# Designing a minibinder against an Agrococcus Hsp90 ATPase activator homologue domain

The binder covers a largely helical surface of the target, an Agrococcus protein annotated as containing an Activator of Hsp90 ATPase homologue 1/2-like C-terminal domain. Neighbouring strands and loops complete the site.

Target sequence: MPEFENPPATVDVPGVRVTRIVAVDADRGTVWRCLTEPELLARWLGDIAAFPDGVVAGATGRFAWTGEVVLAARIRELEPGSRFVFDWAEGILSDKASTVEMTLRDVDGQTQVHLVESGFPLEGDDASKRESLRALAAGWTVELDELVDLAEHLESASS

Starting binder, 66 residues: EEEEEESDEERRMRREFLRMLVRLAFLIVRKFLLSFGGDPDVPKVIVKIFEGLREDKKKLKKEEKR

The two are predicted to dock like this:
Amino acid sequence: MPEFENPPATVDVPGVRVTRIVAVDADRGTVWRCLTEPELLARWLGDIAAFPDGVVAGATGRFAWTGEVVLAARIRELEPGSRFVFDWAEGILSDKASTVEMTLRDVDGQTQVHLVESGFPLEGDDASKRESLRALAAGWTVELDELVDLAEHLESASS
Amino acid sequence: EEEEEESDEERRMRREFLRMLVRLAFLIVRKFLLSFGGDPDVPKVIVKIFEGLREDKKKLKKEEKR
């Protein structure tokens, strides 16, 4: 039988927001590990994720991709197994930070991941902003597909 | 034979290459968000790149499930 395919991320242009909702065939605890263990986080979001003081509310950290771009991050909310919210910005945290919110729910025997990124410091006219949001949405579509694959592989590897 | 079936190692390397391209594209989008806003053609190219990468990844997964 063909497998259900998660729909791509969507954009909210007036709200300046990207949303992706995915169903993951893995336990909520397994998905939570993929969001909050830095070595797992670096498997689907960046090449390096580091939170030297731990993944706890108020902690600062960084994400890095191969090359020279580093995003500084600060965890705003962390509710174990359920909600993870952080701000991030290139270089240092500033008023140019955007916010990533991830919420987990148990739905029909699967884990639903509801991701929203908002507060983007977009510049340019409306057409440029719209296309930037579409690119960000396309990126989250592929990155969350990586999260789904990682979590399902970890689940299948568990006895 | 002139058309060669891909080995398991070659498939793994292709998968890793696709992951690298996805991450590079994600970096580029974040960079333009902060540095080069205002040109709608760049984001349009980025969208096409991500869409192509997603399709390639789906094709690879289908090949692995047979």
């Amino acid at each position: 039988m063909p497998e259900f395919e998660n729909p791509p991320a969507t954009v909210d242009v007036p709200g300046v927001r990207v949303t992706r909702i995915v169903a993951v065939d893995a336990d909520r605890g397994t998905v939570w590990r993929c969001l909050t263990e830095p070595e797992l986080l670096a498997r689907w979001l960046g090449d390096i994720a580091a939170f030297p003081d731990g993944v706890v509310a108020g902690a600062t950290g960084r994400f890095a991709w191969t090359g020279e771009v580093v995003l500084a991050a600060r965890i705003r909310e962390l509710e174990p197994g359920s909600r993870f919210v952080f701000d991030w910005a290139e270089g240092i945290l500033s008023d140019k930070a955007s916010t990533v919110e991830m919420t987990l729910r148990d739905v029909d025997g699967q884990t639903q991941v509801h991701l929203v990124e908002s507060g983007f410091p977009l510049e340019g006219d409306d057409a440029s902003k719209r296309e930037s949001l579409r690119a960000l949405a396309a990126g989250w579509t592929v990155e969350l597909d990586e999260l789904v694959d990682l979590a399902e592989h970890l689940e299948s590897a568990s006895s | 034979e002139e058309e060669e079936e891909e080995s398991d190692e070659e498939r793994r390397m292709r998968r890793e290459f696709l992951r690298m391209l996805v991450r590079l594209a994600f970096l580029i989008v974040r960079k333009f968000l902060l540095s080069f806003g205002g040109d709608p053609d760049v984001p349009k190219v980025i969208v096409k790149i991500f869409e192509g990468l997603r399709e390639d990844k789906k094709k690879l997964k289908k090949e692995e499930k047979r």

Along one target helix, the small residues A135, A138 and G139 and the nonpolar V142 lie between acidic E131 and the acidic group E143, D145, E146 and D149. The binder's helix 2 follows this stretch, while helix 1 also reaches target R43, W65 and V69.

All structures are predictions, and every effect comes from comparing modelled interfaces rather than from measurement. Each candidate is made from, and judged against, the best design so far, called the template.

## L27V/P43Y/F50T

L27V/P43Y/F50T scores below the starting design. In helix 2, F50 covers target A138, G139 and V142, whereas the smaller threonine misses G139. Binder V27 adds a contact with target L71, and Y43 with A135, but binder F26 loses target L45 and W65. Poorer nonpolar coverage may outweigh the additions, and the template stays.

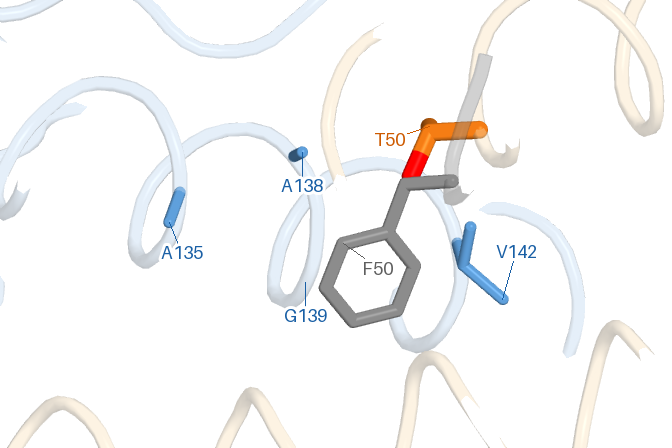
F50T beside target A138, G139 and V142, with the old side chain gray, the new one orange and target residues blue. Here and below, any dashes link polar atoms that lie close in one sampled model; some don't hold up in repeat predictions, and the text doesn't count them.

## G38K/K44R/K57F/K61R

G38K/K44R/K57F/K61R is predicted to stabilize the complex and becomes the template. In the binder's loop, K38 keeps glycine's backbone hydrogen bond to target S128 and adds a salt bridge to E123. In helix 2, R44 turns a simple contact with target E131 into a salt bridge, and R61 retains the pairing with D149. Binder F57 gives up lysine's bridge to target E146 but lies against it and V142. Added charge pairing and nonpolar contact plausibly both help.

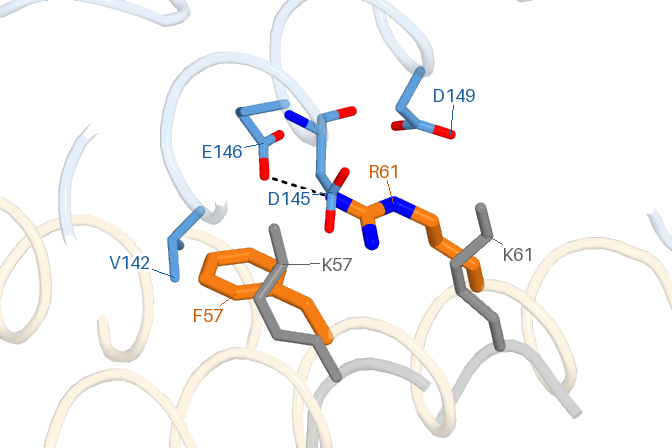
K57F and K61R near target V142, E146 and D149.

## R15H/R19I/V22N/R54G

Computed binding falls sharply with R15H/R19I/V22N/R54G. Binder R54, in helix 2, forms salt bridges with target E5 and D145, hydrogen-bonds to the N6 backbone and rests against T141 and V142. Glycine only grazes V142. In helix 1, H15 loses arginine's bridges to target E146 and D149, I19 loses the bond to the target R43 backbone, and N22 trades contact with V142 for a hydrogen bond to E143. Stripping positive charge from an acidic surface is a likely cost.

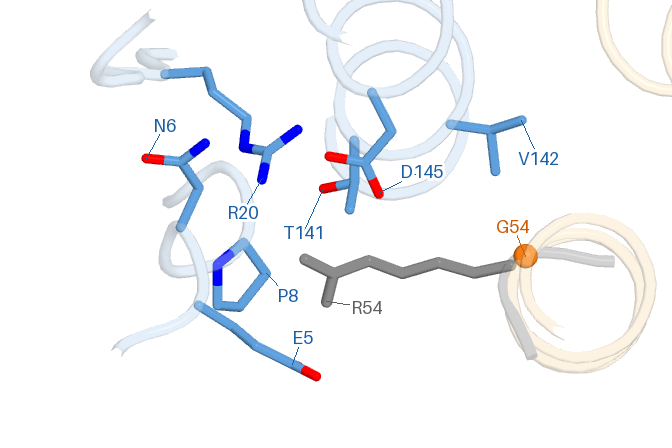
R54G with target E5, N6, V142 and D145.

## K31E/L34R/F50W/R61E

K31E/L34R/F50W/R61E scores far below the template. The model cannot place this binder reliably, so only the old contacts offer clues. Binder K31 and R61 pair with target E90 and D149, which glutamates would tend to repel. Binder L34, beside target P121, becomes charged, and tryptophan may fit the F50 site poorly.

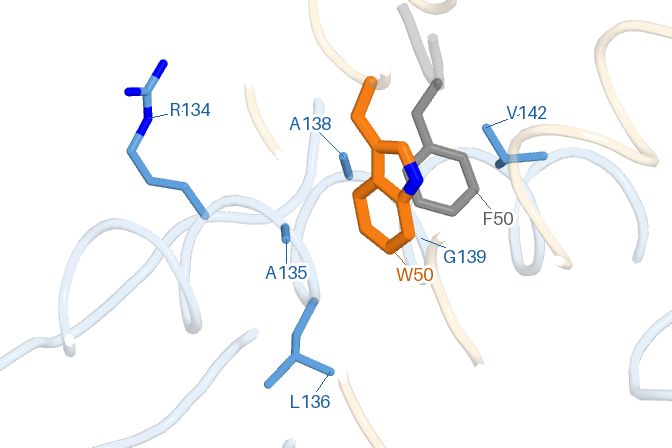
F50W near target A138, G139 and V142.

## R19N/P40H/R54I

Predicted affinity is much lower for R19N/P40H/R54I, and its placement is uncertain. Isoleucine cannot reproduce the polar network of binder R54. The candidate also removes R19, which bonds to the target R43 backbone, and P40, which touches target E131. Their separate costs are unknown.

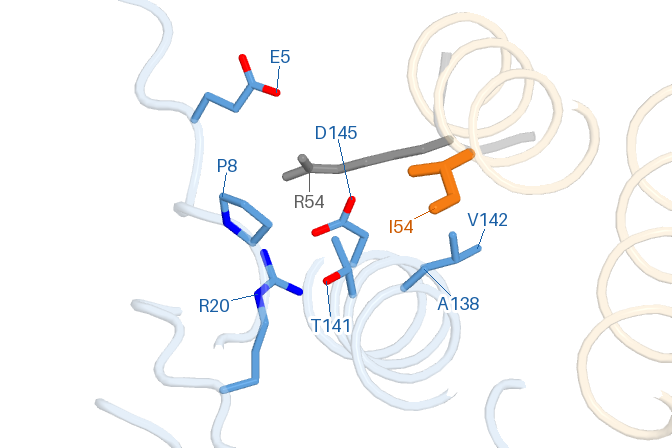
R54I, laid onto the template's pose, near target E5, T141 and D145.

## V29A/F50W/R54N

V29A/F50W/R54N is predicted to destabilize the complex greatly. The binder shifts, and neither W50 nor N54 keeps a steady contact. In helix 1, V29 touches target A135 and L136, but A29 meets S132 instead. Even a larger aromatic ring does not preserve the F50 contacts in this combination.

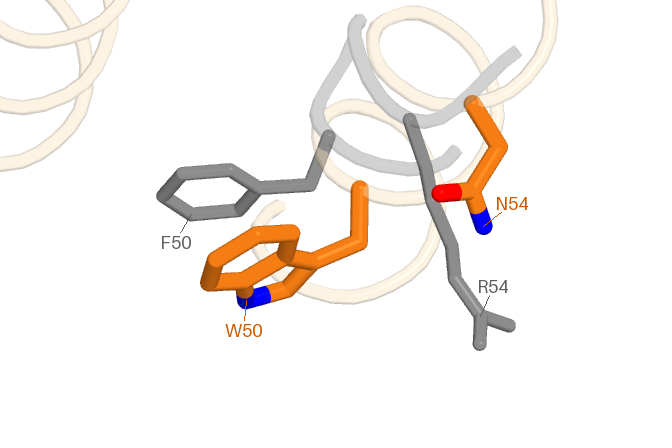
R54N and F50W, with the old binder laid onto the new pose and no target residue near enough to draw.

## R19N/R30L/V47E

Computed binding goes up with R19N/R30L/V47E, and all three replacements are carried forward. In helix 1, L30 abandons arginine's salt bridge to target E117 but touches W65 as well as W88, aromatic neighbours suited to leucine. In helix 2, E47 keeps valine's contacts with target R134 and A135 and adds a salt bridge to R134. Binder N19 loses the bond to the target R43 backbone, so that bond appears dispensable. This points toward the other replacements as the trouble in R19N/P40H/R54I.

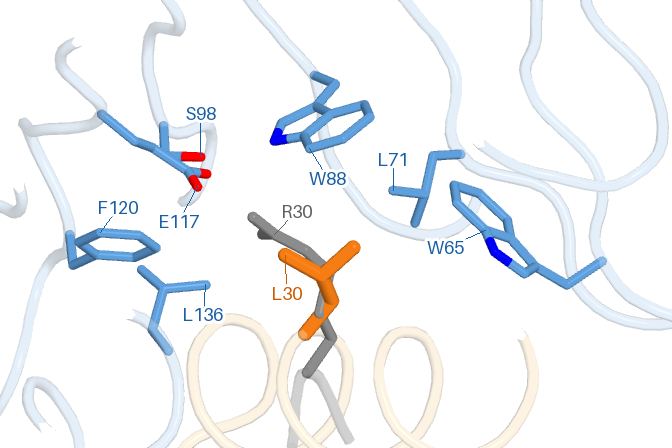
R30L among target W65, W88 and E117.

## R23M/L27A/R61E

R23M/L27A/R61E scores well below the new template. In helix 1, R23 hydrogen-bonds to the backbone of target A42 and R43 and pairs with D47. Methionine stays in the area but can do neither. Binder A27 still touches target W65 and V69, while E61 swaps a bridge to target E146 for a like charge near D149. Lost polar bonds and repulsion probably combine.

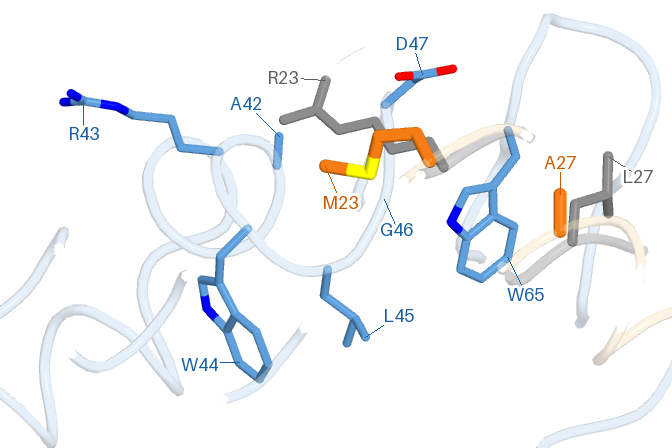
R23M and L27A near target A42, R43, D47 and W65.

## F26K/L27V/R54Y

F26K/L27V/R54Y lowers predicted affinity steeply, leaving no dependable binding geometry. Binder F26 sits in a largely nonpolar pocket that includes target L45, W65, W88, L136 and W140, with E143 alongside. Lysine changes that chemistry, V27 shortens a side chain facing target W65 and V69, and Y54 removes the charge that pairs with E5 and D145. This candidate alone cannot separate the effects.

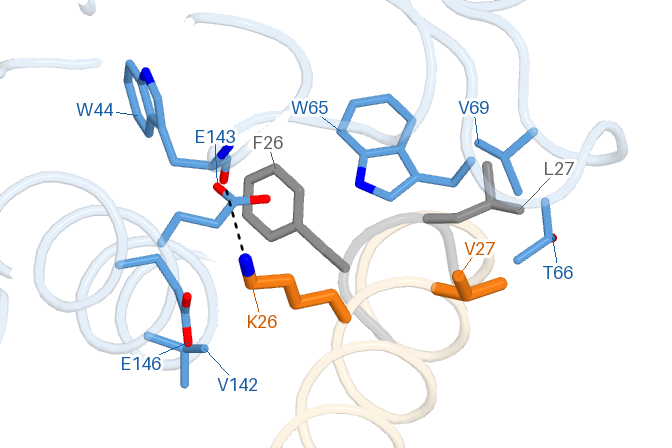
F26K and L27V near target W65, V69 and E143.

## R15I/R23P/F26Y/K31E

R15I/R23P/F26Y/K31E is predicted to be strongly destabilizing, and the model settles on no trustworthy arrangement. Helix 1 loses the charges that pair with target E146 and D149 (R15), D47 (R23) and E90 (K31). Proline may also distort the helix, while Y26 brings a hydroxyl to a mostly nonpolar site.

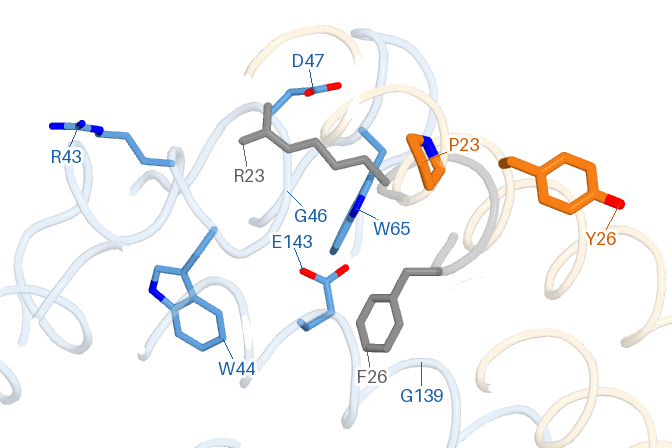
F26Y and R23P, laid onto the template's pose, near target R43, D47, W65 and E143.

## L34E/R44Q/F50K

Computed binding drops a long way with L34E/R44Q/F50K, whose position on the target is unresolved. Binder L34 touches target F120, and F50 covers A138, G139 and V142, so charges now replace nonpolar partners on both helices. Binder Q44 also cannot keep arginine's salt bridge to target E131.

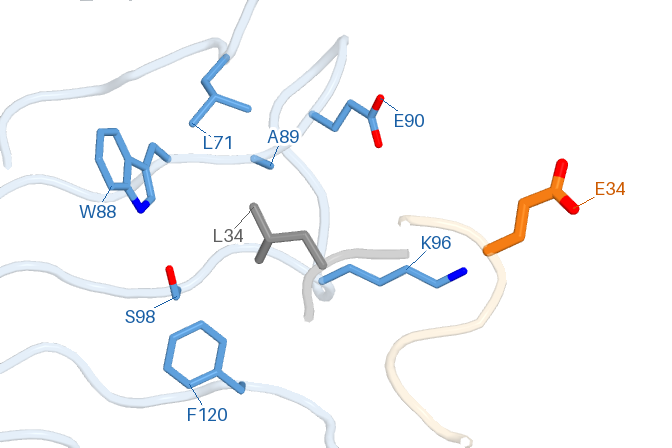
L34E, laid onto the template's pose, near target E90 and F120.

## V22L/R23M/R54H

V22L/R23M/R54H scores far below the template. Binder L22 keeps target V142 and adds E143. Binder M23 gains a backbone hydrogen bond to target W65 but loses arginine's bonds to A42, R43 and D47. Binder H54 hydrogen-bonds to target D145 yet no longer reaches E5 or N6. The new contacts seem poor substitutes for those of the long, charged arginines.

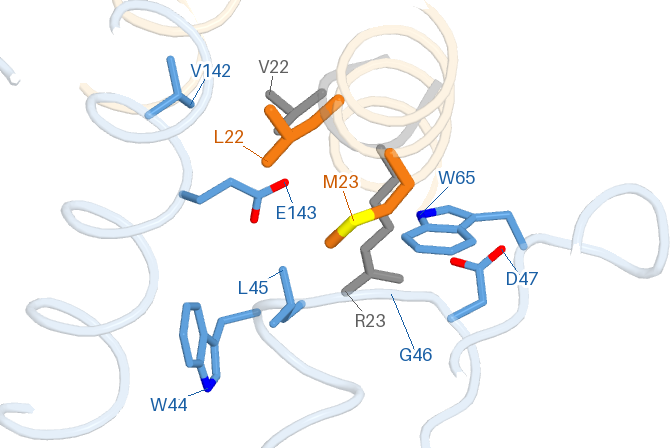
R23M and V22L near target D47, W65, V142 and E143.

## N19I/F26K/V29L

Predicted affinity is higher for N19I/F26K/V29L, which becomes the template. Binder K26 gives up most of phenylalanine's pocket but keeps target W65 and forms a salt bridge with E143. Lysine's hydrocarbon stem and charged tip plausibly suit that pair. Binder L29 holds target A135 and L136 with a larger side chain, and I19, like asparagine, only brushes E146. Binder K31 switches its bridge from target E90 to E68.

No single replacement can take the credit, but lysine is evidently acceptable at position 26 here. The decline with F26K/L27V/R54Y may therefore owe more to its other replacements.

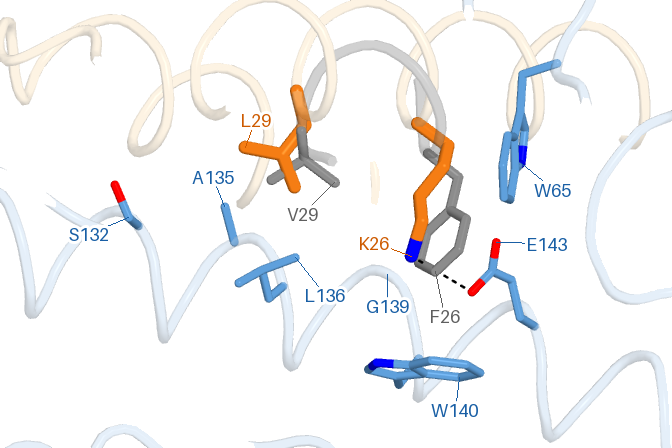
F26K and V29L near target W65, A135, L136 and E143.

## L27E/L30V/F32L

Computed binding goes down markedly with L27E/L30V/F32L. Binder E27 keeps leucine's neighbours, target E68 and V69, and adds hydrogen bonds to their backbone and to T66. Binder V30, however, leaves target W65 and V69 for L71, and L32 loses a faint contact with S132. The new bonds may not repay the lost nonpolar contact and the cost of an acid beside E68.

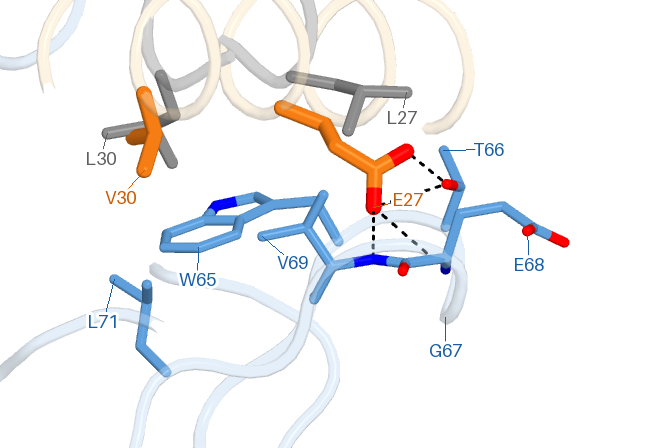
L27E and L30V near target W65, T66, E68 and V69.

## K26M/P40G/E47D

K26M/P40G/E47D scores much lower than the template. Binder M26 touches target W65 and G139 but lacks lysine's bridge to E143, while D47 retains glutamate's bridge to target R134. Binder G40 loses proline's marginal contacts with target S128 and E131 and may loosen the start of helix 2. These modest contact changes do not fully explain so large a drop.

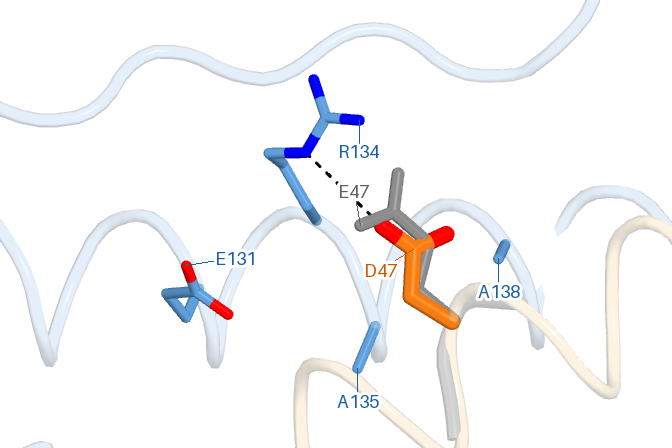
E47D beside target R134 and A135.

## R23L/L30I/L33A/P40V

R23L/L30I/L33A/P40V is predicted to destabilize the complex severely, with no reliable docking. Leucine cannot supply binder R23's hydrogen bonds to the target R43 and G46 backbone or its present bridge to E146. Binder I30 changes the shape facing target W65 and V69, A33 shortens the side chain against L136, and V40 replaces a proline that makes little contact.

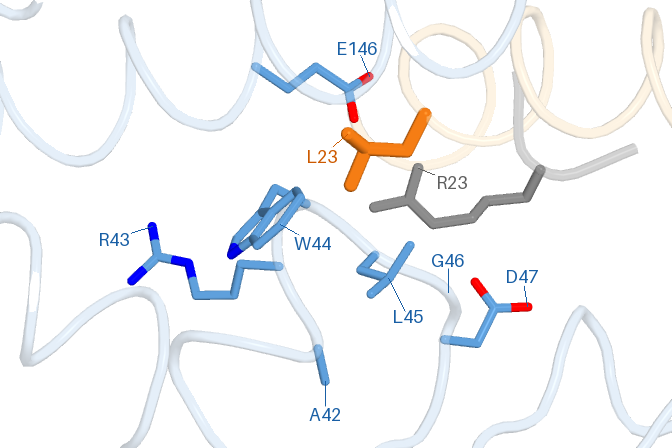
R23L, laid onto the template's pose, near target R43, G46 and E146.

## The resulting design

The best design is the N19I/F26K/V29L candidate. It scores far above the start, with a confidently predicted interface, and carries R19I/F26K/V29L/R30L/G38K/K44R/V47E/K57F/K61R overall.

Final sequence: EEEEEESDEERRMRREFLIMLVRLAKLILLKFLLSFGKDPDVPRVIEKIFEGLREDFKKLRKEEKR

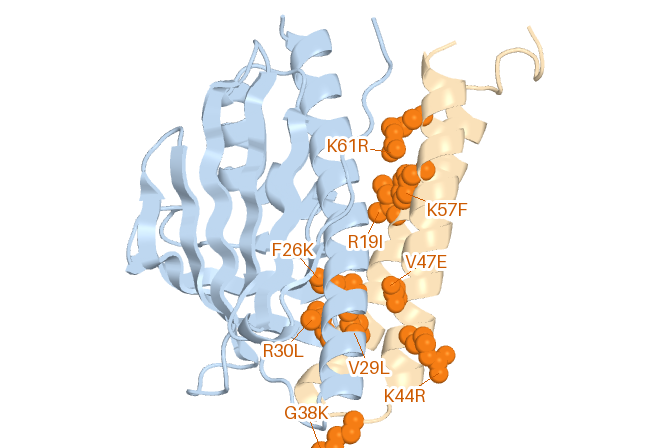
The whole final complex, with the target pale blue, the binder pale orange and side chains that differ from the start as orange spheres.

## What this target wants from a binder

The predictions favor a nonpolar centre bordered by mostly positive side chains, though the grouped replacements make each position's role an inference.

Binder R54, reaching target E5, N6 and D145, and R23, bonding to the backbone around target R43, look like the main polar anchors. Every candidate replacing either scores far lower. Positive residues at binder positions 15, 31, 58 and 61 match target acids, as does K26 at E143, while E47 complements target R134.

For the centre, the models favor binder F50 over target A138, G139 and V142, leucines at 27 and 30 toward V69, leucines at 29 and 33 against L136, and V22 and F57 beside V142. Position 19 is tolerant, and position 26 can be aromatic or lysine.

The predictions argue against acids at binder positions 31 and 61, against resizing or charging F50, against trimming the helix 1 leucines and, more tentatively, against replacing P40.